The target is a Campylobacter protein containing an outer membrane beta-barrel domain. The site lies along several of its strands and their adjoining loops, and the binder is an 85-residue minibinder.

Target sequence: MKNCVLKGVLALSLASSFALAEGGFAGVEGGYDFSSKLTSGGSIKDNRPNIGIKGGYDFDTARVYGGYFYHAKAKDSYSNIVDAKWTNHKFVIGGDYTPTIADNFKLVAGLYTGLSVINFDATANTNAGRLIYDVTKSGWLFGAKLGGEYSFDKNNALEFGLKADKSWYSSSDYIDLKTTDVGAYLGYTYKF

Starting binder: DIDKSFQILREKVKDYPELQAVVDLLERIVKDRVENGEEFPKFLPLKYVFNDGTEADIVFIRLSDGGLLVRLNYKGKTFVQVIHN

The two are predicted to dock like this:
């Protein structure tokens, strides 16, 4: 009985202290897609920058976060006849494994999922007019990242690495679109 | 036959000479996807905008039997043709 009460008080005290010591974090992230591939029967691709924000909770060797990322306009042509353009808005939740592997340096290995909203525009110009296809679709996103985090102090860190994700914009009755984005990122994290 | 199917469509729209170029473009699109082994989506809505701003609405619908339905709406008229390979 006495040891159970003591263990309960210590567990509650540690949980409260751990929650207070494990502040939330917020960050900004810029990246570059070396390849943004759009598949709709055939495939097209381009490179493009991206930018985003994220926030979450740091448990020291793990963290969870939510984020928003904007991927700038990519463009390419189908058979030199159809000009296509696409942008993406990504709303993600993720979890990272973040063990310390050197002084002030953590590995970042993570998975993320969420919603990607694609804006896709295709135009074929002719002498008499133009043929247009414009669509906005949402789809499921799944991705992974691998990188590192260098902490300048307890509050300020720099994160960098590689990301890859895939999104499926399928519906039962419409065009099946898919995107695959592969790139690098660099971000600044503030830990509360 | 894709050629025959599109010739039927051209006859259906013969009262609108400006649509002949549109049908030619649509035929080229269908032939290109077939030649590249690319499957048509179940539902592909398109819009053709002429230089004067007049519009034609086009829909490709993939049928369960493997055919491809083309619907063209122009100036209040609707034209429908199934494209057979």
């Amino acid at each position: 009985m006495k040891n159970c009460v003591l263990k309960g008080v210590l567990a509650l005290s540690l949980a409260s202290s751990f929650a207070l010591a494990e502040g939330g974090f917020a960050g900004v992230e810029g990246g570059y897609d070396f390849s943004s591939k759009l598949t709709s029967g055939g495939s097209i691709k381009d490179n493009r920058p991206n930018i985003g924000i994220k926030g979450g909770y740091d448990f020291d060797t793990a963290r969870v976060y939510g984020g928003y990322f904007y991927h700038a306009k990519a463009k390419d042509s189908y058979s030199n006849i159809v000009d296509a353009k696409w942008t993406n808005h990504k709303f993600v939740i993720g979890g990272d494994y973040t063990p310390t592997i050197a002084d002030n340096f953590k590995l970042v290995a993570g998975l993320y999922t969420g919603l990607s909203v694609i804006n896709f525009d295709a135009t074929a110009n002719t002498n008499a007019g133009r043929l247009i296809y414009d669509v906005t679709k949402s789809g499921w996103l799944f991705g992974a990242k691998l990188g590192g985090e260098y902490s300048f102090d307890k509050n300020n860190a720099l994160e960098f690495g590689l990301k890859a994700d895939k999104s499926w914009y399928s519906s039962s009755d419409y065009i099946d679109l898919k995107t695959t984005d592969v790139g690098a990122y660099l971000g600044y994290t503030y830990k509360f | 036959d894709i050629d025959k199917s599109f010739q039927i469509l051209r006859e259906k729209v013969k009262d609108y000479p400006e649509l002949q170029a549109v049908v030619d473009l649509l035929e080229r699109i269908v032939k290109d996807r077939v030649e590249n082994g690319e499957e048509f989506p179940k539902f592909l809505p398109l819009k053709y905008v002429f230089n004067d701003g007049t519009e034609a609405d086009i829909v490709f619908i993939r049928l369960s039997d493997g055919g491809l339905l083309v619907r063209l709406n122009y100036k209040g008229k609707t034209f429908v043709q199934v494209i057979h390979n």

All structures and effects on binding here are computed by a model, with none measured. Each variant is made from the parent sequence, the best design so far, and compared with it. Swaps are always in the binder, and target residues are marked as such.

Problem: V49, in the binder's first strand, rests against target R130 and pairs with its backbone. What does V49→I do?

Solution: The prediction is about level, so V49 stays. Isoleucine keeps both interactions and also reaches target I132. A slightly larger nonpolar side chain seems to fit without adding much.

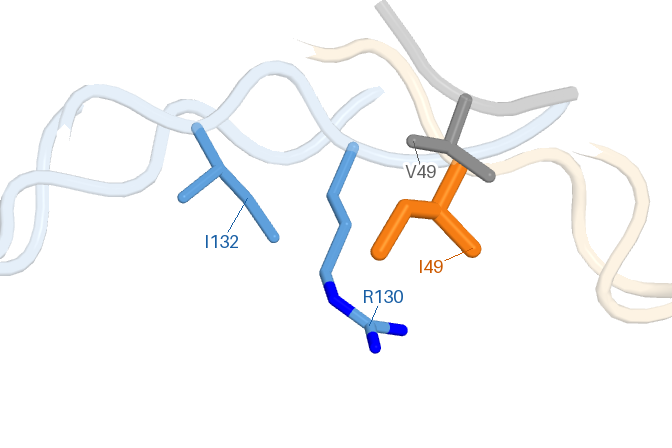
V49→I beside target R130 and I132, with the old side chain gray, the new one orange and target residues blue. Here and below, any dashes link polar atoms that lie close in one sampled model; the discussion ignores those that don't recur across predictions.

Problem: F43 pairs with the backbone of target D173 and lies against target Y174. Y48 lies along target A128 through L131, hydrogen bonding to target T126 and the backbone of target G129. How do F43→M and Y48→E fare?

Solution: They come out far behind in the prediction and are dropped. The model cannot place the binder reliably. Losing two aromatic rings probably removes important packing, though neither swap is isolated.

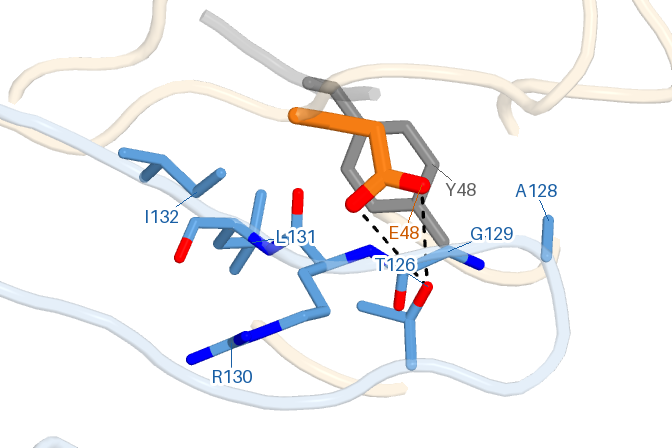
Y48→E with target T126 and A128 through I132.

Problem: R33, in the second helix, grazes target S40 and G41, while strand residue K47 pairs with the backbone of target I132. What follows from R33→E and K47→G?

Solution: The parent sequence stays ahead in the prediction. E33 only brushes target S79, and G47 keeps the pairing. Flexible glycine may loosen the strand, or the charge reversal may be responsible.

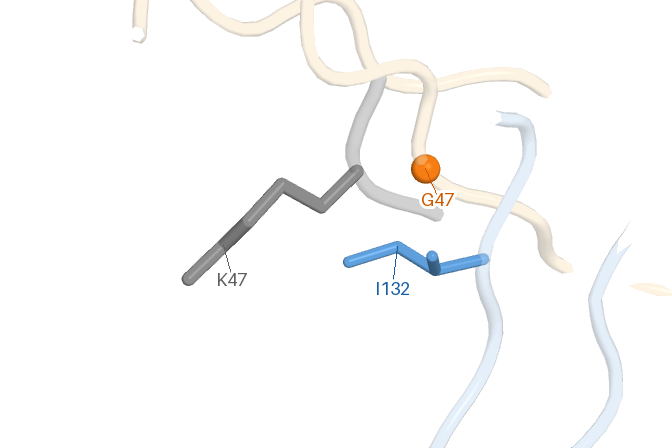
K47→G opposite target I132.

Problem: Loop residue K42 leans on target D173, and V49 on target R130. Where do K42→Q and V49→D leave the design?

Solution: It falls behind in the prediction, and neither is kept. Q42 scarcely reaches target D173. D49 keeps its backbone pairing but rests on target I132 instead of R130. Removing a positive charge near an aspartate could cost something, as could aspartate's poor fit to strands.

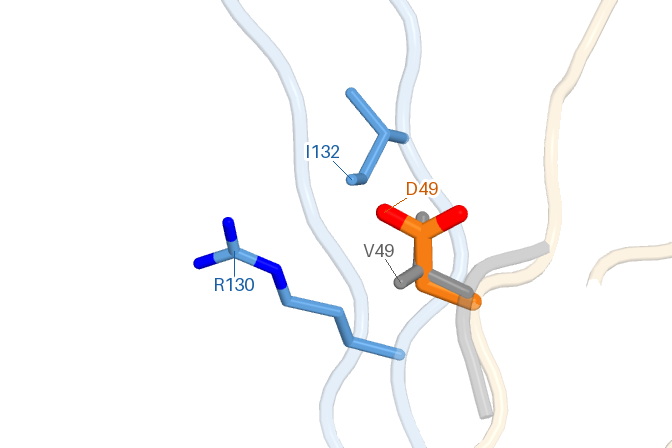
V49→D with target R130 and I132.

Problem: In the strand, L46 sits against target L131 and Y133, and K47 pairs with target I132. What about L46→F with K47→I?

Solution: The result is a near tie, leaving the parent sequence unchanged. Both positions keep their partners, and binder I29 now meets target V82. Phenylalanine plausibly suits the same hydrophobic patch, and backbone pairing needs no lysine.

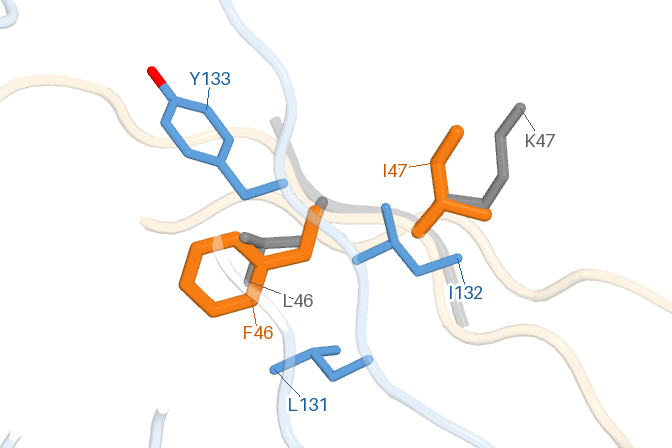
L46→F and K47→I beside target L131, I132 and Y133.

Problem: Strand residue L44 rests on target Y133. How does L44→Q compare?

Solution: It comes out roughly even and is not adopted. Q44 touches target Y133 and I175. Binder L26 gains contact with target L131 and F43 pairs with target I175, while Y48 loses target A128. Glutamine's methylene groups may stand in for leucine.

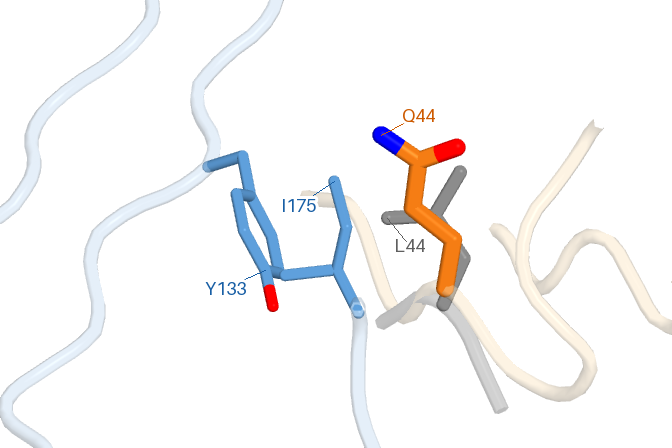
L44→Q with target Y133 and I175.

Problem: V49 meets target R130 through both packing and backbone pairing. What happens with V49→T?

Solution: Threonine comes out behind in the prediction, so valine remains. The pairing survives but the packing on target R130 goes, although binder I29 gains target V82. As the two side chains have similar shapes, the position probably prefers a methyl group to a hydroxyl.

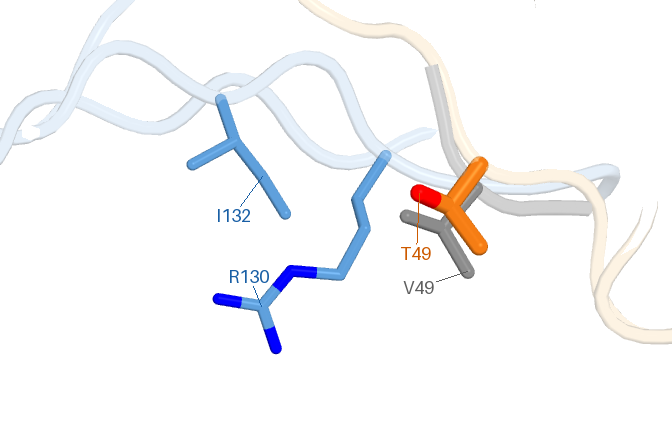
V49→T near target R130 and I132.

Problem: R33 skims target S40 and G41, while Y48 bonds to target T126 and G129 and covers target A128 through L131. What is the effect of R33→E with Y48→Q?

Solution: The prediction puts this variant far behind, and it is discarded. No dependable binding arrangement emerges. Glutamine can hydrogen bond but lacks tyrosine's broad ring, a likely loss, though R33→E may contribute.

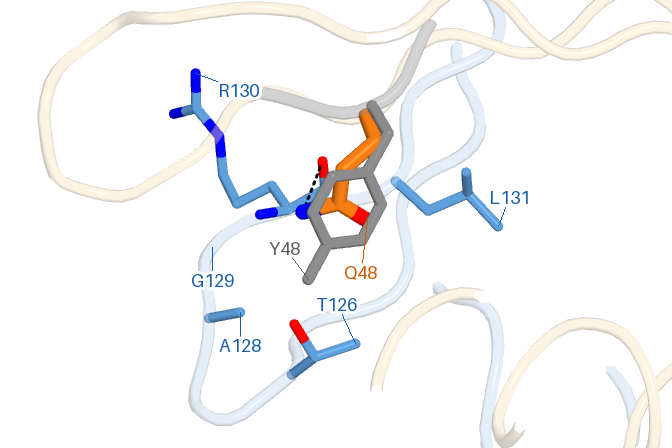
Y48→Q with target T126 and A128 through L131.

Problem: D32, in the second helix, lightly touches target S79. What does D32→A do?

Solution: It comes out ahead in the prediction and becomes the parent sequence. A32 only grazes target Y78, S79 and I81, but binder I29 now rests on target I81 and V82, and R33 on target Y78. Y48 loses target A128. Replacing a charge with small, helix-friendly alanine may let the helix settle against this largely nonpolar surface.

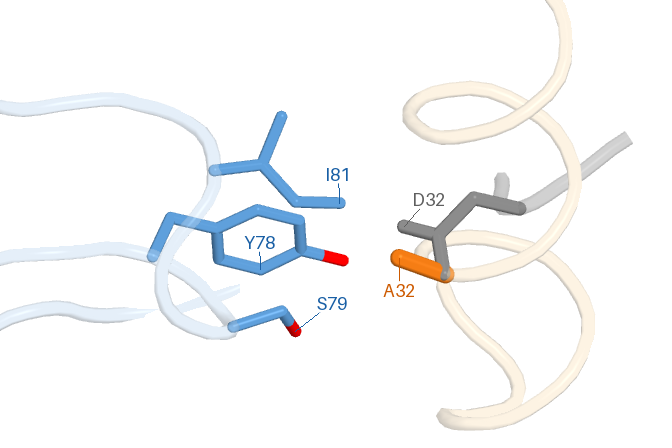
D32→A beside target Y78, S79 and I81.

Problem: Helix residue N36 hydrogen bonds to target Y78 and S79, and K42 now just brushes target Y174. How do N36→K and K42→D fare?

Solution: The prediction hardly moves, and neither is carried forward. K36 keeps the bond to target S79 and lies against target Y78, perhaps offsetting the lost bond. D42 has no lasting target contact, suggesting that this position matters little here.

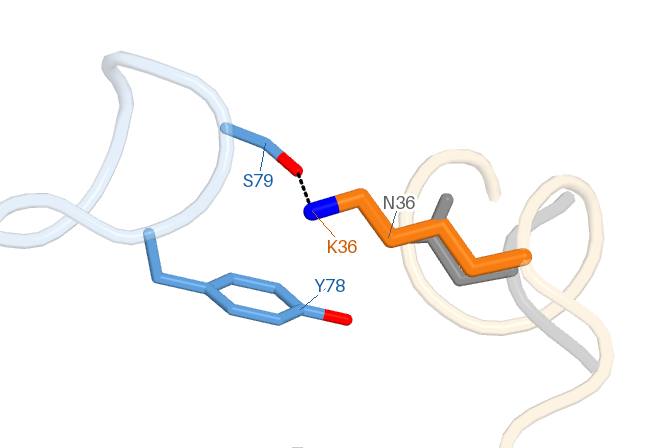
N36→K with target Y78 and S79.

Problem: V49 pairs with target R130 and now rests on target I132. Loop residue N51 bonds to the backbones of target N127 and A128 and nestles against the latter. What follows from V49→K and N51→S?

Solution: This pair lands behind in the prediction and is dropped. K49 keeps valine's contacts. S51 still bonds to target A128 but loses the packing and the bond to target N127. Binder R33, N36 and E38 each lose an interaction with target Y78. Serine may be too short, or lysine too polar for position 49.

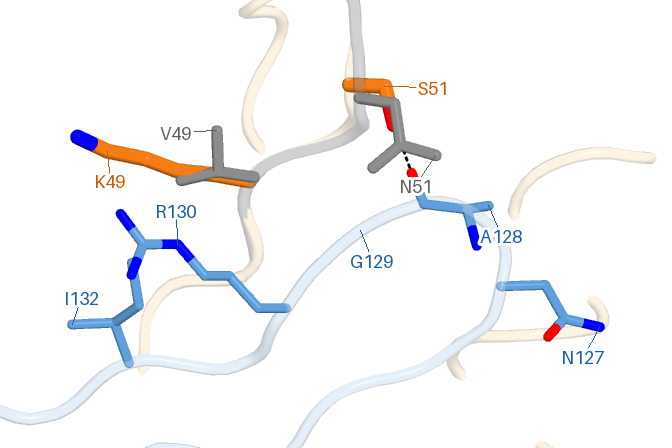
V49→K and N51→S with target N127 through R130 and I132.

Problem: Y48 bonds to target T126 and G129 and lies over target G129 through L131. Where does Y48→R place the design?

Solution: It finishes far behind in the prediction, so tyrosine stays. The model finds no trustworthy placement for the binder. This lone swap shows how sensitive the position is: a flexible, charged side chain apparently cannot reproduce the fit of the ring and its hydroxyl.

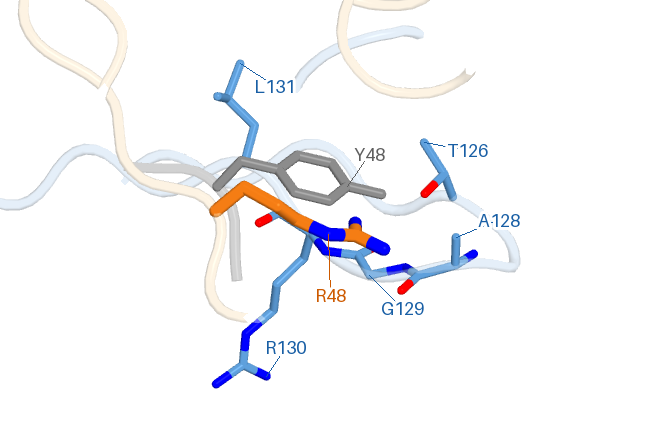
Y48→R, laid onto the parent sequence's pose, with target T126 and A128 through L131.

Problem: Loop residue P41 grazes target S40 and I175, and Y48 contacts target T126 and G129 through L131. What about P41→W with Y48→L?

Solution: The parent sequence remains far ahead in the prediction. W41 finds no stable partner, and L48 merely brushes target L131 and I132. Binder K42 gains contact with target G41 and a salt bridge to target D176, but N36 loses target S79 and P45 loses target Y133. Hydrophobicity alone seems insufficient at 48, though the bulky tryptophan may share the blame.

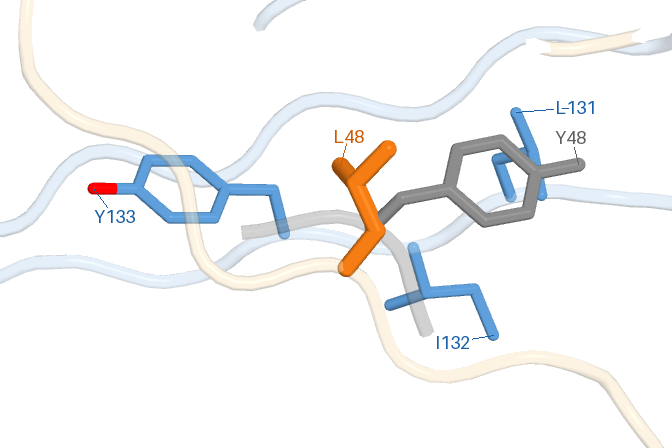
Y48→L, with the old binder laid onto the new pose, beside target L131, I132 and Y133.

Problem: N36 bonds to target Y78 and S79. What does N36→K do alone?

Solution: The two designs run about level, and N36 is retained. Lysine again bonds to target S79 and leans on target Y78, so its long carbon chain may compensate for the missing hydrogen bond.

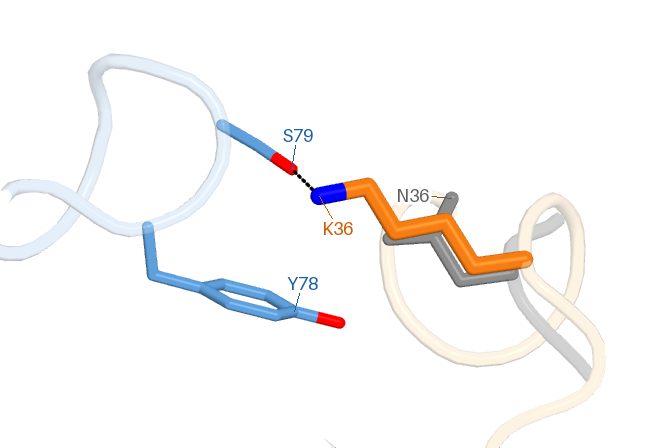
N36→K beside target Y78 and S79.

Problem: R33 bonds to the backbone of target S40, rests on target Y78 and bonds to that tyrosine through its own backbone. F43 lies against target D173. How do R33→H and F43→L compare?

Solution: They trail in the prediction and are set aside. H33 still rests on target Y78 but makes neither hydrogen bond, and L43 still meets target D173. Histidine's shorter reach is a plausible cause, though losing the phenyl ring may also count.

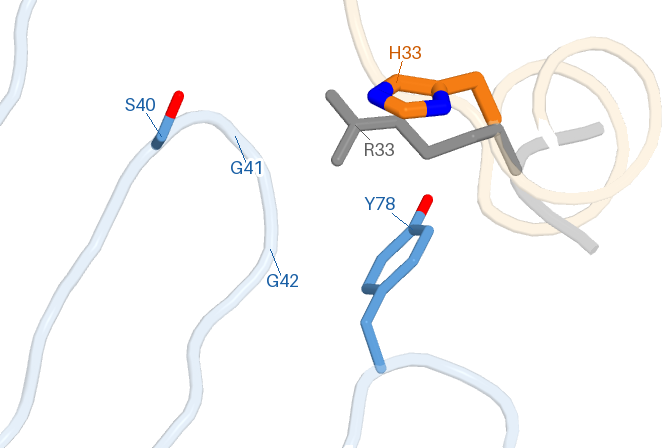
R33→H with target S40, G41, G42 and Y78.

Problem: Loop residue E38 touches target G42 and Y78, hydrogen bonding to the latter. L46 sits on target L131 and Y133. What happens with E38→D and L46→M?

Solution: Together they come out ahead in the prediction, and both enter the parent sequence. D38 keeps glutamate's contacts and adds target G41, while M46 retains only target L131. The shorter acid may fit the target's glycine loop more snugly, but the credit cannot be assigned to either swap.

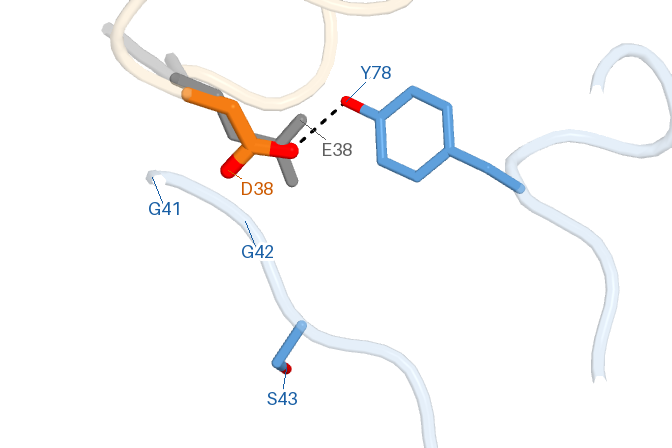
E38→D with target G41, G42, S43 and Y78.

Problem: A32 skims target Y78, S79 and I81, and K47 pairs with target I132. What is the effect of A32→G with K47→Y?

Solution: The variant slips behind in the prediction and is not kept. G32 still grazes target Y78 and S79, and Y47 adds packing to its pairing with target I132. These contacts do not readily explain the decline. Glycine may destabilize the helix.

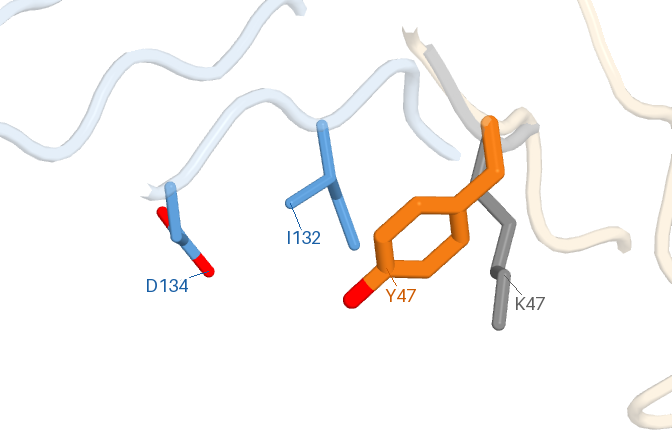
K47→Y near target I132 and D134.

Problem: D38 fits against target G41, G42 and Y78 and bonds to that tyrosine. How does D38→S fare?

Solution: Serine comes out behind in the prediction, so aspartate stays. S38 only brushes the two target glycines, and both it and binder N36 lack the former bonds to target Y78. A carboxylate, whether from aspartate or glutamate, probably helps hold that tyrosine in place.

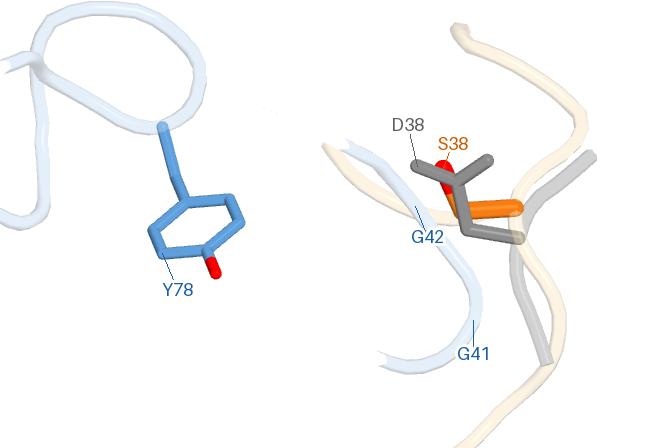
D38→S with target G41, G42 and Y78.

The best design overall carries D32→A, E38→D and L46→M. It comes out far ahead of the start in the prediction, with a confidently modelled interface.

Final binder: DIDKSFQILREKVKDYPELQAVVDLLERIVKARVENGDEFPKFLPMKYVFNDGTEADIVFIRLSDGGLLVRLNYKGKTFVQVIHN

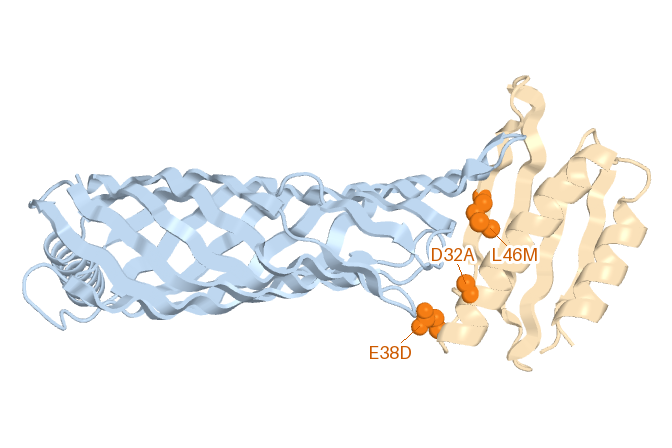
The final complex, with the target pale blue, the binder pale orange and the side chains changed from the start as orange spheres.

The predictions favor a binder whose strand pairs with target I132 and R130 through positions 47 and 49. They most clearly favor tyrosine at 48, bonding to target T126 and G129 while covering target G129 through L131, since every variant lacking it falls far behind. Position 49 suits valine or isoleucine, and 46 a hydrophobic side chain against target L131. Binder L44 and P45 cover target Y133, and N51 holds the backbone of target N127 and A128.

Around target Y78, the predictions favor alanine at 32, arginine at 33 and aspartate at 38, although the evidence for arginine, and for aspartate over glutamate, comes from paired swaps. Lysine at 36 and glutamine at 44 are tolerated. The predictions argue against replacing Y48, placing a polar or charged residue at 49, or trimming 38 to serine, and, less certainly, against glycine in the contacting helix or strand.